The target is a DUF2577 domain-containing protein.

Target sequence, possibly a single domain of the protein: MLDIIKKASLSAVGSTNPVAVQYGTVTSVHPLEVNVDQRFSLTEDFLVVGESMTEYKLTISGEEYIIRKGLAIGDTVLLIRYQGGQTYLVLDRLVKHHDSAGRND

Starting nanobody, numbered sequentially along the chain: QVKLQESGGGLVQPGGSLRLSCASSVPILDNQFLGWYRQAPGKQRELVAGIRGKTATIYADSVKGRFTISRDDAKNTVFLQMNSLTTEDTAVYYCNAEGNRYGQYYDYWGQGTQVTVSS

This is the structural model for those sequences.
């Protein structure tokens, strides 16, 4: 009885493709391409980009100011893979921790 | 309910070629991701190649240029052409179909087919 329940539970978990958090490197921006952990590259067809990852400009008194940069080649990004269809959300752009906090750990 | 059946595995010498087939018991959908994964002993299952729609493809960096995924919707079949095989390609290869429809996740796997690259 217990062994059957354990086996069924393990089989159920093993058959799902969970949401995954992964890192990527932007390798192209027009068109957008992101390499996942040096294993494979995603083209735009597999990517959804959060609005905060796009360029935002303001014009004040005829002067244009870039408030937020778009993604650039070499950027490290946090990716969330949704269950089903292998769609990856580009959630955020990461910066080096030690440069920001003065601590390298 | 949905059944995926791999075929075409076997023993092959380095530098050789194999073509894997995956037959689906139901029609293949346009928005469905169809993938080939592999698992070597002691390693995690990894994506080898995937296709969504007619032209959107993914390849693992380790197989890019050597492997080609394709689909034949009239035959409900996905293929993986594997060329220039090396011993590093030895694994059990699994066919996968997955998607999300109306908030319902689905994920189907075949039983796997062994590919052994050996002298």
């Amino acid at each position: 009885m217990l062994d059957i329940i354990k086996k069924a539970s393990l089989s159920a978990v093993g058959s799902t493709n969970p949401v995954a958090v992964q890192y990527g490197t932007v390798t192209s921006v027009h068109p957008l391409e992101v390499n996942v952990d040096q294993r494979f590259s995603l083209t735009e067809d597999f990517l959804v980009v959060g609005e905060s990852m796009t360029e935002y400009k303001l014009t004040i008194s005829g002067e244009e100011y870039i408030i937020r940069k778009g993604l650039a080649i070499g950027d490290t990004v946090l990716l969330i893979r949704y269950q089903g269809g292998q769609t990856y959300l580009v959630l955020d752009r990461l910066v080096k921790h030690h440069d920001s906090a003065g601590r390298n750990d | 309910q949905v059944k995926l059946q791999e075929s075409g595995g076997g023993l092959v010498q380095p530098g050789g070629s194999l073509r894997l087939s995956c037959a689906s018991s139901v029609p293949i959908l346009d928005n469905q991701f169809l993938g080939w994964y592999r698992q070597a002993p002691g390693k995690q299952r990894e994506l080898v190649a995937g296709i969504r729609g007619k032209t959107a493809t993914i390849y693992a960096d380790s197989v890019k240029g050597r492997f080609t995924i394709s689909r034949d919707d009239a035959k409900n079949t996905v293929f993986l052409q594997m060329n220039s095989l090396t011993t590093e390609d030895t694994a059990v290869y699994y066919c996968n179909a997955e998607g999300n429809r109306y908030g319902q996740y689905y994920d189907y796997w075949g039983q796997g087919t062994q590919v052994t690259v050996s002298s």

All structures and effects on binding described here came from prediction rather than measurement, and are best read as informed guesses.

## Design 1

T57R/Y59I/Q104R scored above the starting nanobody and became the working design. In CDR2, position 57 only grazed target F46, whether threonine or arginine. I59 kept the tyrosine's faint contact with target F40 and S41 but no longer reached R39, and position 104 in CDR3 had no consistent partner in either form. Binder Y105 also lost its hydrogen bond to the backbone of target N17. These contacts did not explain the gain, and no single substitution could be credited.

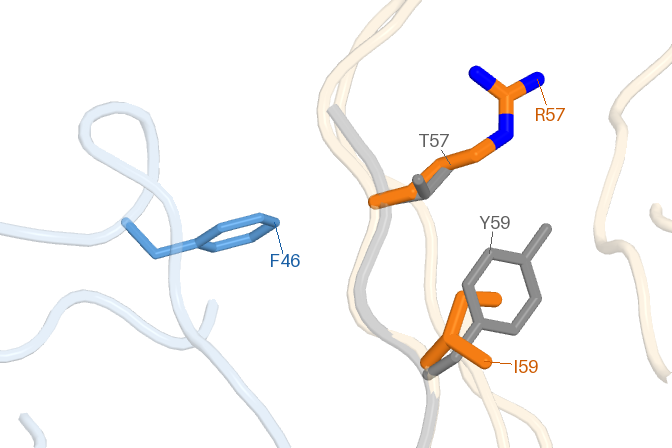
Y59I and T57R near target F46, with old side chains in gray, new ones in orange and target residues in blue. In every panel, a dashed line is a polar contact in that particular model; only those that persist from model to model count as bonds in the text.

## Design 2

F33I/A56P was predicted to bind far more weakly than the working design. F33, in CDR1, had rested against target F46, G85 and Q86, and A56, in CDR2, against target D45 and F46. The variant could not be placed reliably, so its contacts were unknown. Isoleucine lacks the broad face of an aromatic ring and proline constrains the backbone, so either could have disturbed the fit around target F46.

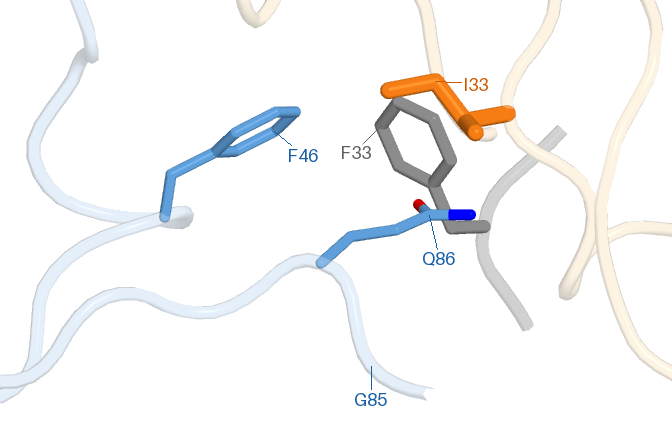
F33I with target F46, G85 and Q86.

## Design 3

With A56V/R57F/Y105F, predicted affinity was much lower, and no dependable binding geometry emerged. In the working design, Y105 of CDR3 lay against target Q83 and G84 and hydrogen-bonded to the backbone of target T16. Phenylalanine kept the ring but removed the hydroxyl that probably made this bond. Valine also added branching beside target D45 and F46, and position 57 lost its charge near F46, leaving several possible causes.

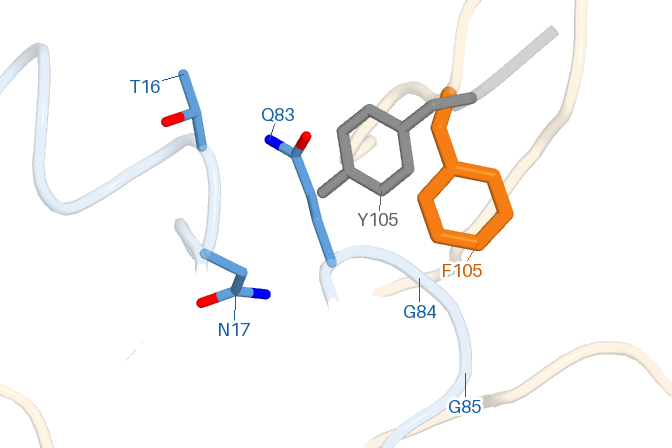
Y105F laid onto the earlier design's pose, with target T16, N17, Q83, G84 and G85.

## Design 4

R57Q/G99R scored far below the working design. Both original residues had been marginal contacts, R57 with target F46 and G99 with target G84 and G85, and the variant's position on the target was uncertain. Glycine permits close approach and unusual backbone angles, so a long arginine may have crowded the target or reshaped CDR3, although R57Q could also have contributed.

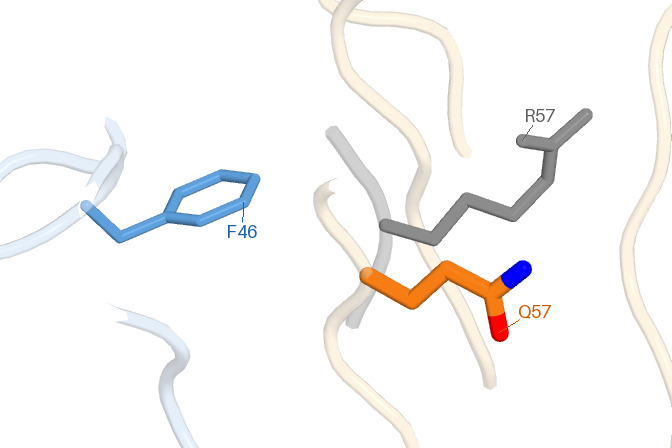
R57Q beside target F46.

## Design 5

A56L/Y105T was expected to reduce affinity sharply and gave no trustworthy model of the complex. Leucine demanded more room than alanine against target D45 and F46. Threonine retained a hydroxyl, but its short side chain was unlikely to reach the backbone of target T16 or cover Q83 and G84 as the tyrosine had.

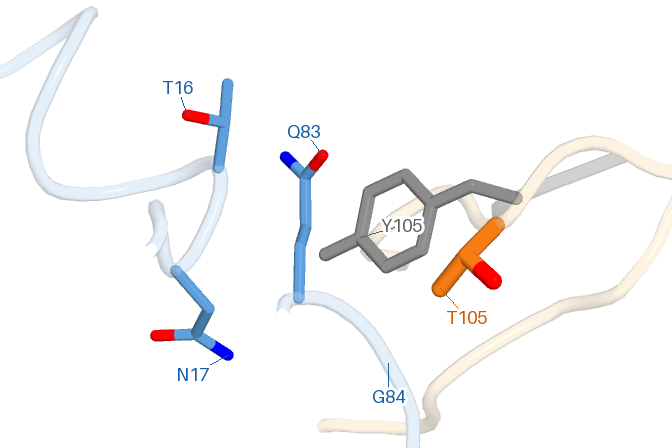
Y105T overlaid on the earlier design's pose, with target T16, N17, Q83 and G84.

## Design 6

E98D/N100V/D107G, all in CDR3, was predicted to bind more tightly and was carried forward as the working design. E98 had contacted target G84 and hydrogen-bonded to Q86. The shorter D98 kept the G84 contact, sat against and hydrogen-bonded to target N17, and formed a main-chain hydrogen bond with target G85. V100 settled against target G84, whereas the asparagine had had no regular partner. G107 gave up only the aspartate's slight contacts with target S15, T16 and N17, and binder N96 gained a hydrogen bond to N17.

CDR3 thus appeared to fit more closely, with polar groups meeting the amide of target N17 and a nonpolar side chain covering a target glycine. The share of each substitution remained unknown.

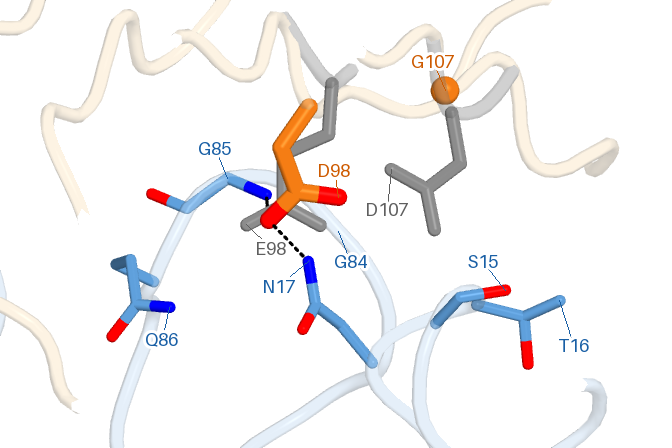
E98D and D107G with target S15, T16, N17, G84, G85 and Q86.

## Design 7

Predicted affinity was far lower for F33S/R57W/G99I, whose binding mode was unresolved. Serine removed the ring that had covered target F46, G85 and Q86. Tryptophan introduced bulk at the edge of target F46, and isoleucine did so where glycine had just brushed target G84 and G85. The design may therefore have left a gap in one place while crowding others.

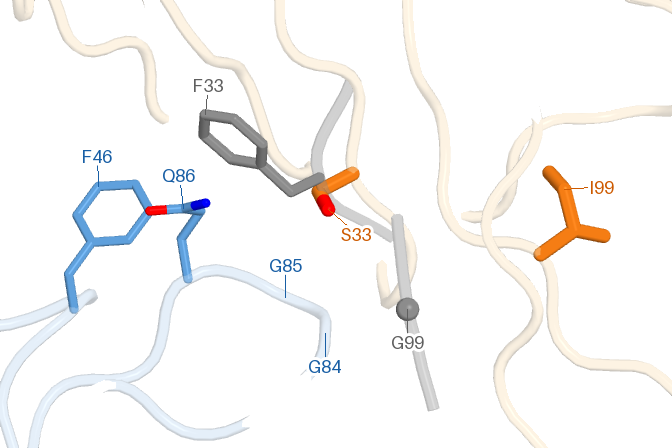
F33S and G99I laid onto the earlier design's pose, with target F46, G84, G85 and Q86.

## Design 8

R57T/I58M/R101V scored well below the working design. In CDR2, M58 still met the hydrophobic target residues F40, L42 and F46, but lost the isoleucine's contact with Q86. The restored T57 lightly touched target T43 as well as F46, and position 101 in CDR3 had no lasting contact before or after. Binder D98 lost its main-chain hydrogen bond with target G85. Flexible methionine may have filled the patch less snugly than isoleucine, but these modest changes did not readily account for so large a drop.

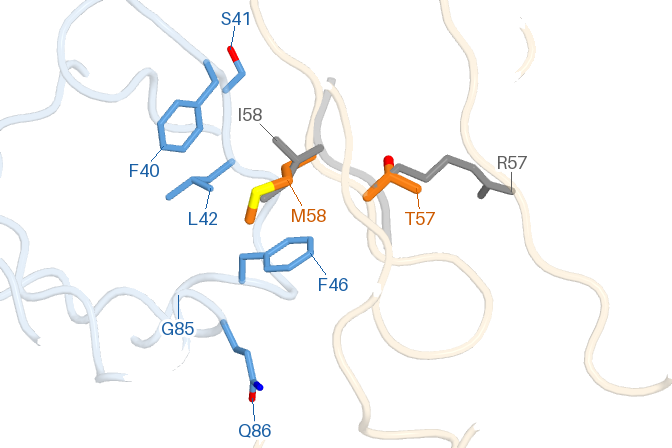
I58M and R57T with target F40, S41, L42, F46, G85 and Q86.

## Design 9

R52P/N96T/Y105R was expected to reduce affinity greatly, and the complex could not be modelled with confidence. R52, in CDR2, had lain against target F46 while hydrogen-bonding to T87 and the backbones of D45 and G85. Arginine can bridge several acceptors in this way, whereas proline has no donor. The design also altered N96, a hydrogen-bond partner of target N17, and removed the Y105 ring from target T16, Q83 and G84. Any of these losses could have mattered.

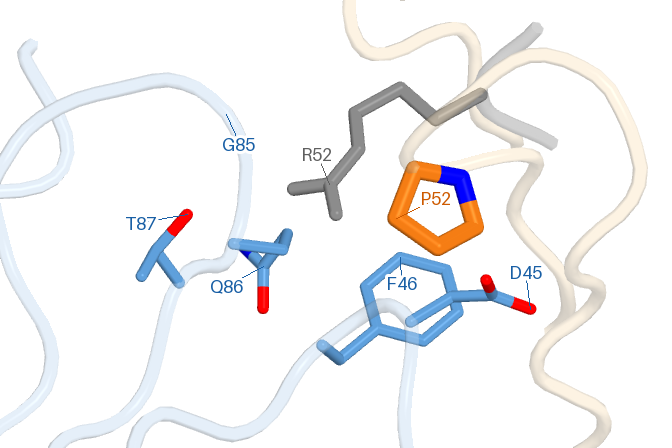
R52P overlaid on the earlier design's pose, with target D45, F46, G85, Q86 and T87.

## Design 10

Predicted affinity was higher with F33W/R101L, and both substitutions entered the working design. W33 contacted the same target residues as phenylalanine, F46, G85 and Q86, and its larger ring plausibly covered them more fully. L101, like the arginine, made no stable contact, though an indirect effect on CDR3 could not be excluded. Binder D98 lost its packing against target N17 and its main-chain pairing with G85, yet was still hydrogen-bonded to N17 and to the G85 backbone. That particular pairing was therefore apparently dispensable.

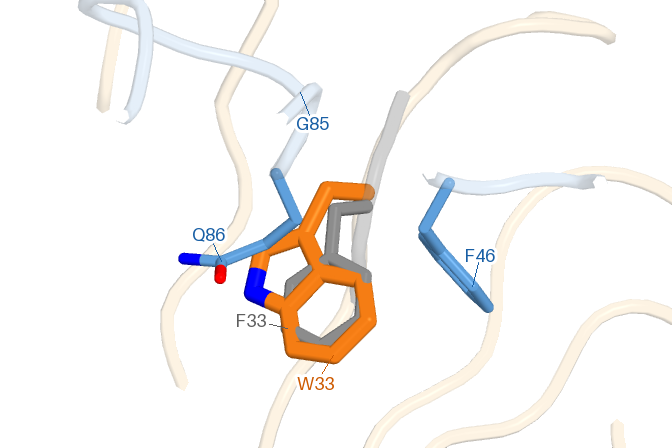
F33W with target F46, G85 and Q86.

## Design 11

I59L/Y105G was predicted to bind much more weakly, with no reliable placement on the target. I59 had only skimmed target F40 and S41, and leucine was a conservative replacement. Glycine, by contrast, removed the whole side chain at 105, which had lain across target T16, Q83 and G84 and hydrogen-bonded to the T16 backbone. Y105G was the likelier cause, although it was not tested alone.

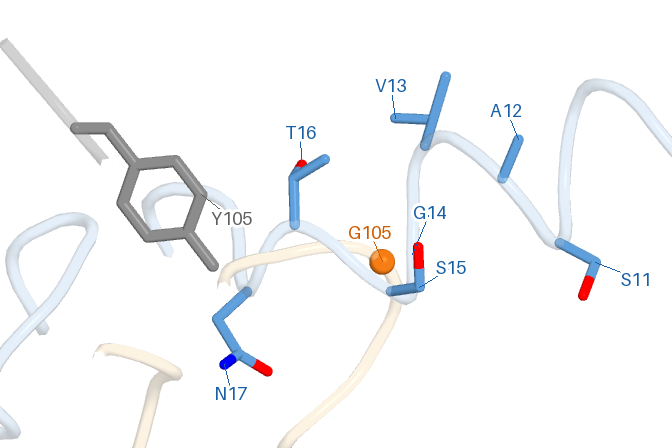
Y105G laid onto the earlier design's pose, with target residues S11 to N17.

## Design 12

W33N/I58L scored far below the working design and left the binding geometry in doubt. Small, polar asparagine was a poor substitute for the indole against target F46, G85 and Q86. Leucine preserved hydrophobicity opposite target F40, L42 and F46 but moved the side-chain branch. Since both positions contacted target F46, the pair may have uncovered that ring in two places.

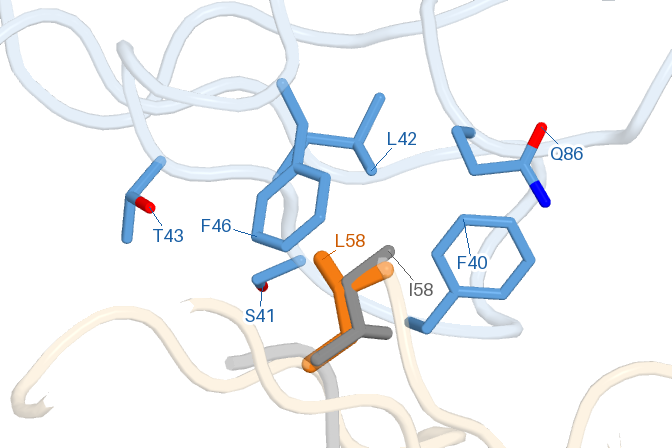
I58L with target F40, S41, L42, T43, F46 and Q86.

## Design 13

For R57L/D98E/Y105S, predicted affinity was again much lower, and no convincing complex was obtained. Serine could hardly replace the tyrosine's reach across target T16, Q83 and G84, and leucine removed the charge beside target F46. The extra methylene of glutamate may have upset the hydrogen bonds D98 had made to target N17 and G85. However, earlier designs had accommodated E98, so it was unlikely to explain the result alone.

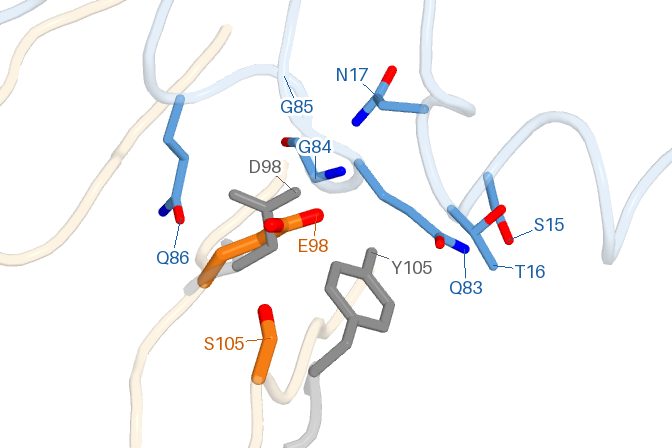
Y105S and D98E with target S15, T16, N17, Q83, G84, G85 and Q86.

## Design 14

A56M/R57L was expected to reduce affinity substantially. Its contacts could not be determined, but the original A56 had fitted against target D45 and F46, with R57 just reaching F46. Methionine, like proline, valine and leucine before it, may have been too large for position 56, although each came with other substitutions.

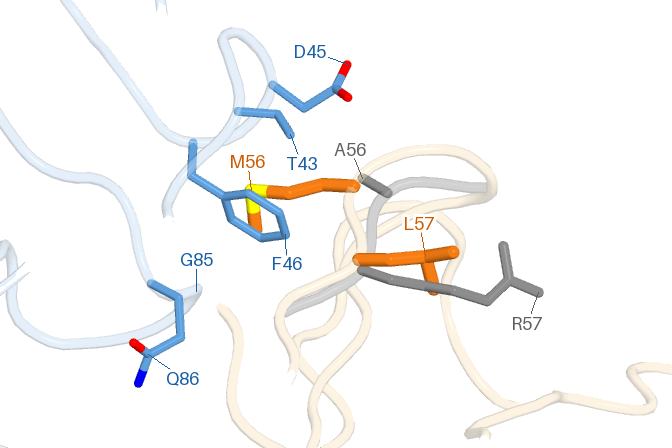
A56M and R57L overlaid on the earlier design's pose, with target T43, D45, F46, G85 and Q86.

## Design 15

R57P/I58L was predicted to bind far more weakly and found no well-defined position on the target. R57 had offered little direct contact, but proline could have distorted CDR2 between A56 and position 58, both of which contacted target F46. Leucine may also have matched target F40, L42 and F46 less well than isoleucine.

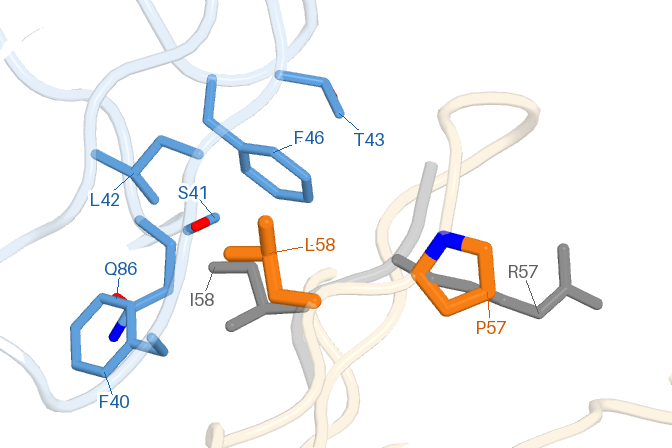
I58L and R57P laid onto the earlier design's pose, with target F40, S41, L42, T43, F46 and Q86.

## Design 16

R57Q/Y105R scored far below the working design. Q57 grazed target F46 much as arginine had, but R105 retained neither the tyrosine's packing against target T16, Q83 and G84 nor its hydrogen bond to the T16 backbone. The nanobody shifted, losing hydrogen bonds from its framework Y37 to target Q86 and from its N96 to target N17. This suggested that the tyrosine helped hold the wider interface in place, though a contribution from R57Q remained possible.

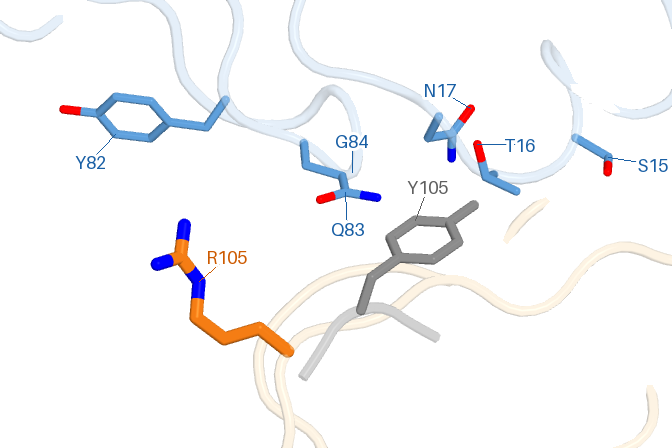
Y105R with target S15, T16, N17, Y82, Q83 and G84.

## The resulting nanobody

Design 10 was the best overall, carrying F33W/T57R/Y59I/E98D/N100V/R101L/Q104R/D107G. It scored far above the starting nanobody, although its interface was predicted with only moderate confidence.

Final sequence: QVKLQESGGGLVQPGGSLRLSCASSVPILDNQWLGWYRQAPGKQRELVAGIRGKTARIIADSVKGRFTISRDDAKNTVFLQMNSLTTEDTAVYYCNADGVLYGRYYGYWGQGTQVTVSS

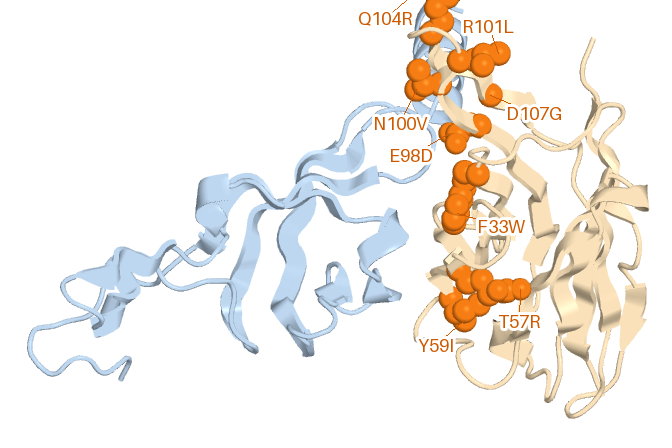
The final complex, with the target in pale blue, the binder in pale orange and side chains that differ from the start as orange spheres.

Because substitutions were always combined, the preferences at single positions were inferences. The predictions favored close coverage of the target's hydrophobic F40, L42 and F46 patch by a large aromatic at binder position 33, a small alanine at 56 and isoleucine at 58. Binder R52 lay against target F46 and supplied hydrogen bonds to T87 and the backbones of D45 and G85. In CDR3, they favored short polar side chains, N96 and D98, facing target N17, and tyrosine at 105 to provide both a ring against target Q83 and G84 and a hydrogen bond to the T16 backbone. The framework also took part, with binder L47 against target F40 and hydrogen bonds from Y37 to target Q86, D61 to target N35 and R39, and W109 to target S15.

The predictions disfavored designs that removed the aromatic ring at binder position 33, enlarged A56 or G99, introduced proline into CDR2, or replaced I58 or Y105, even conservatively. Every design that replaced R57 also scored much lower, so it appeared safest to keep, although its slight contact with the target did not explain why.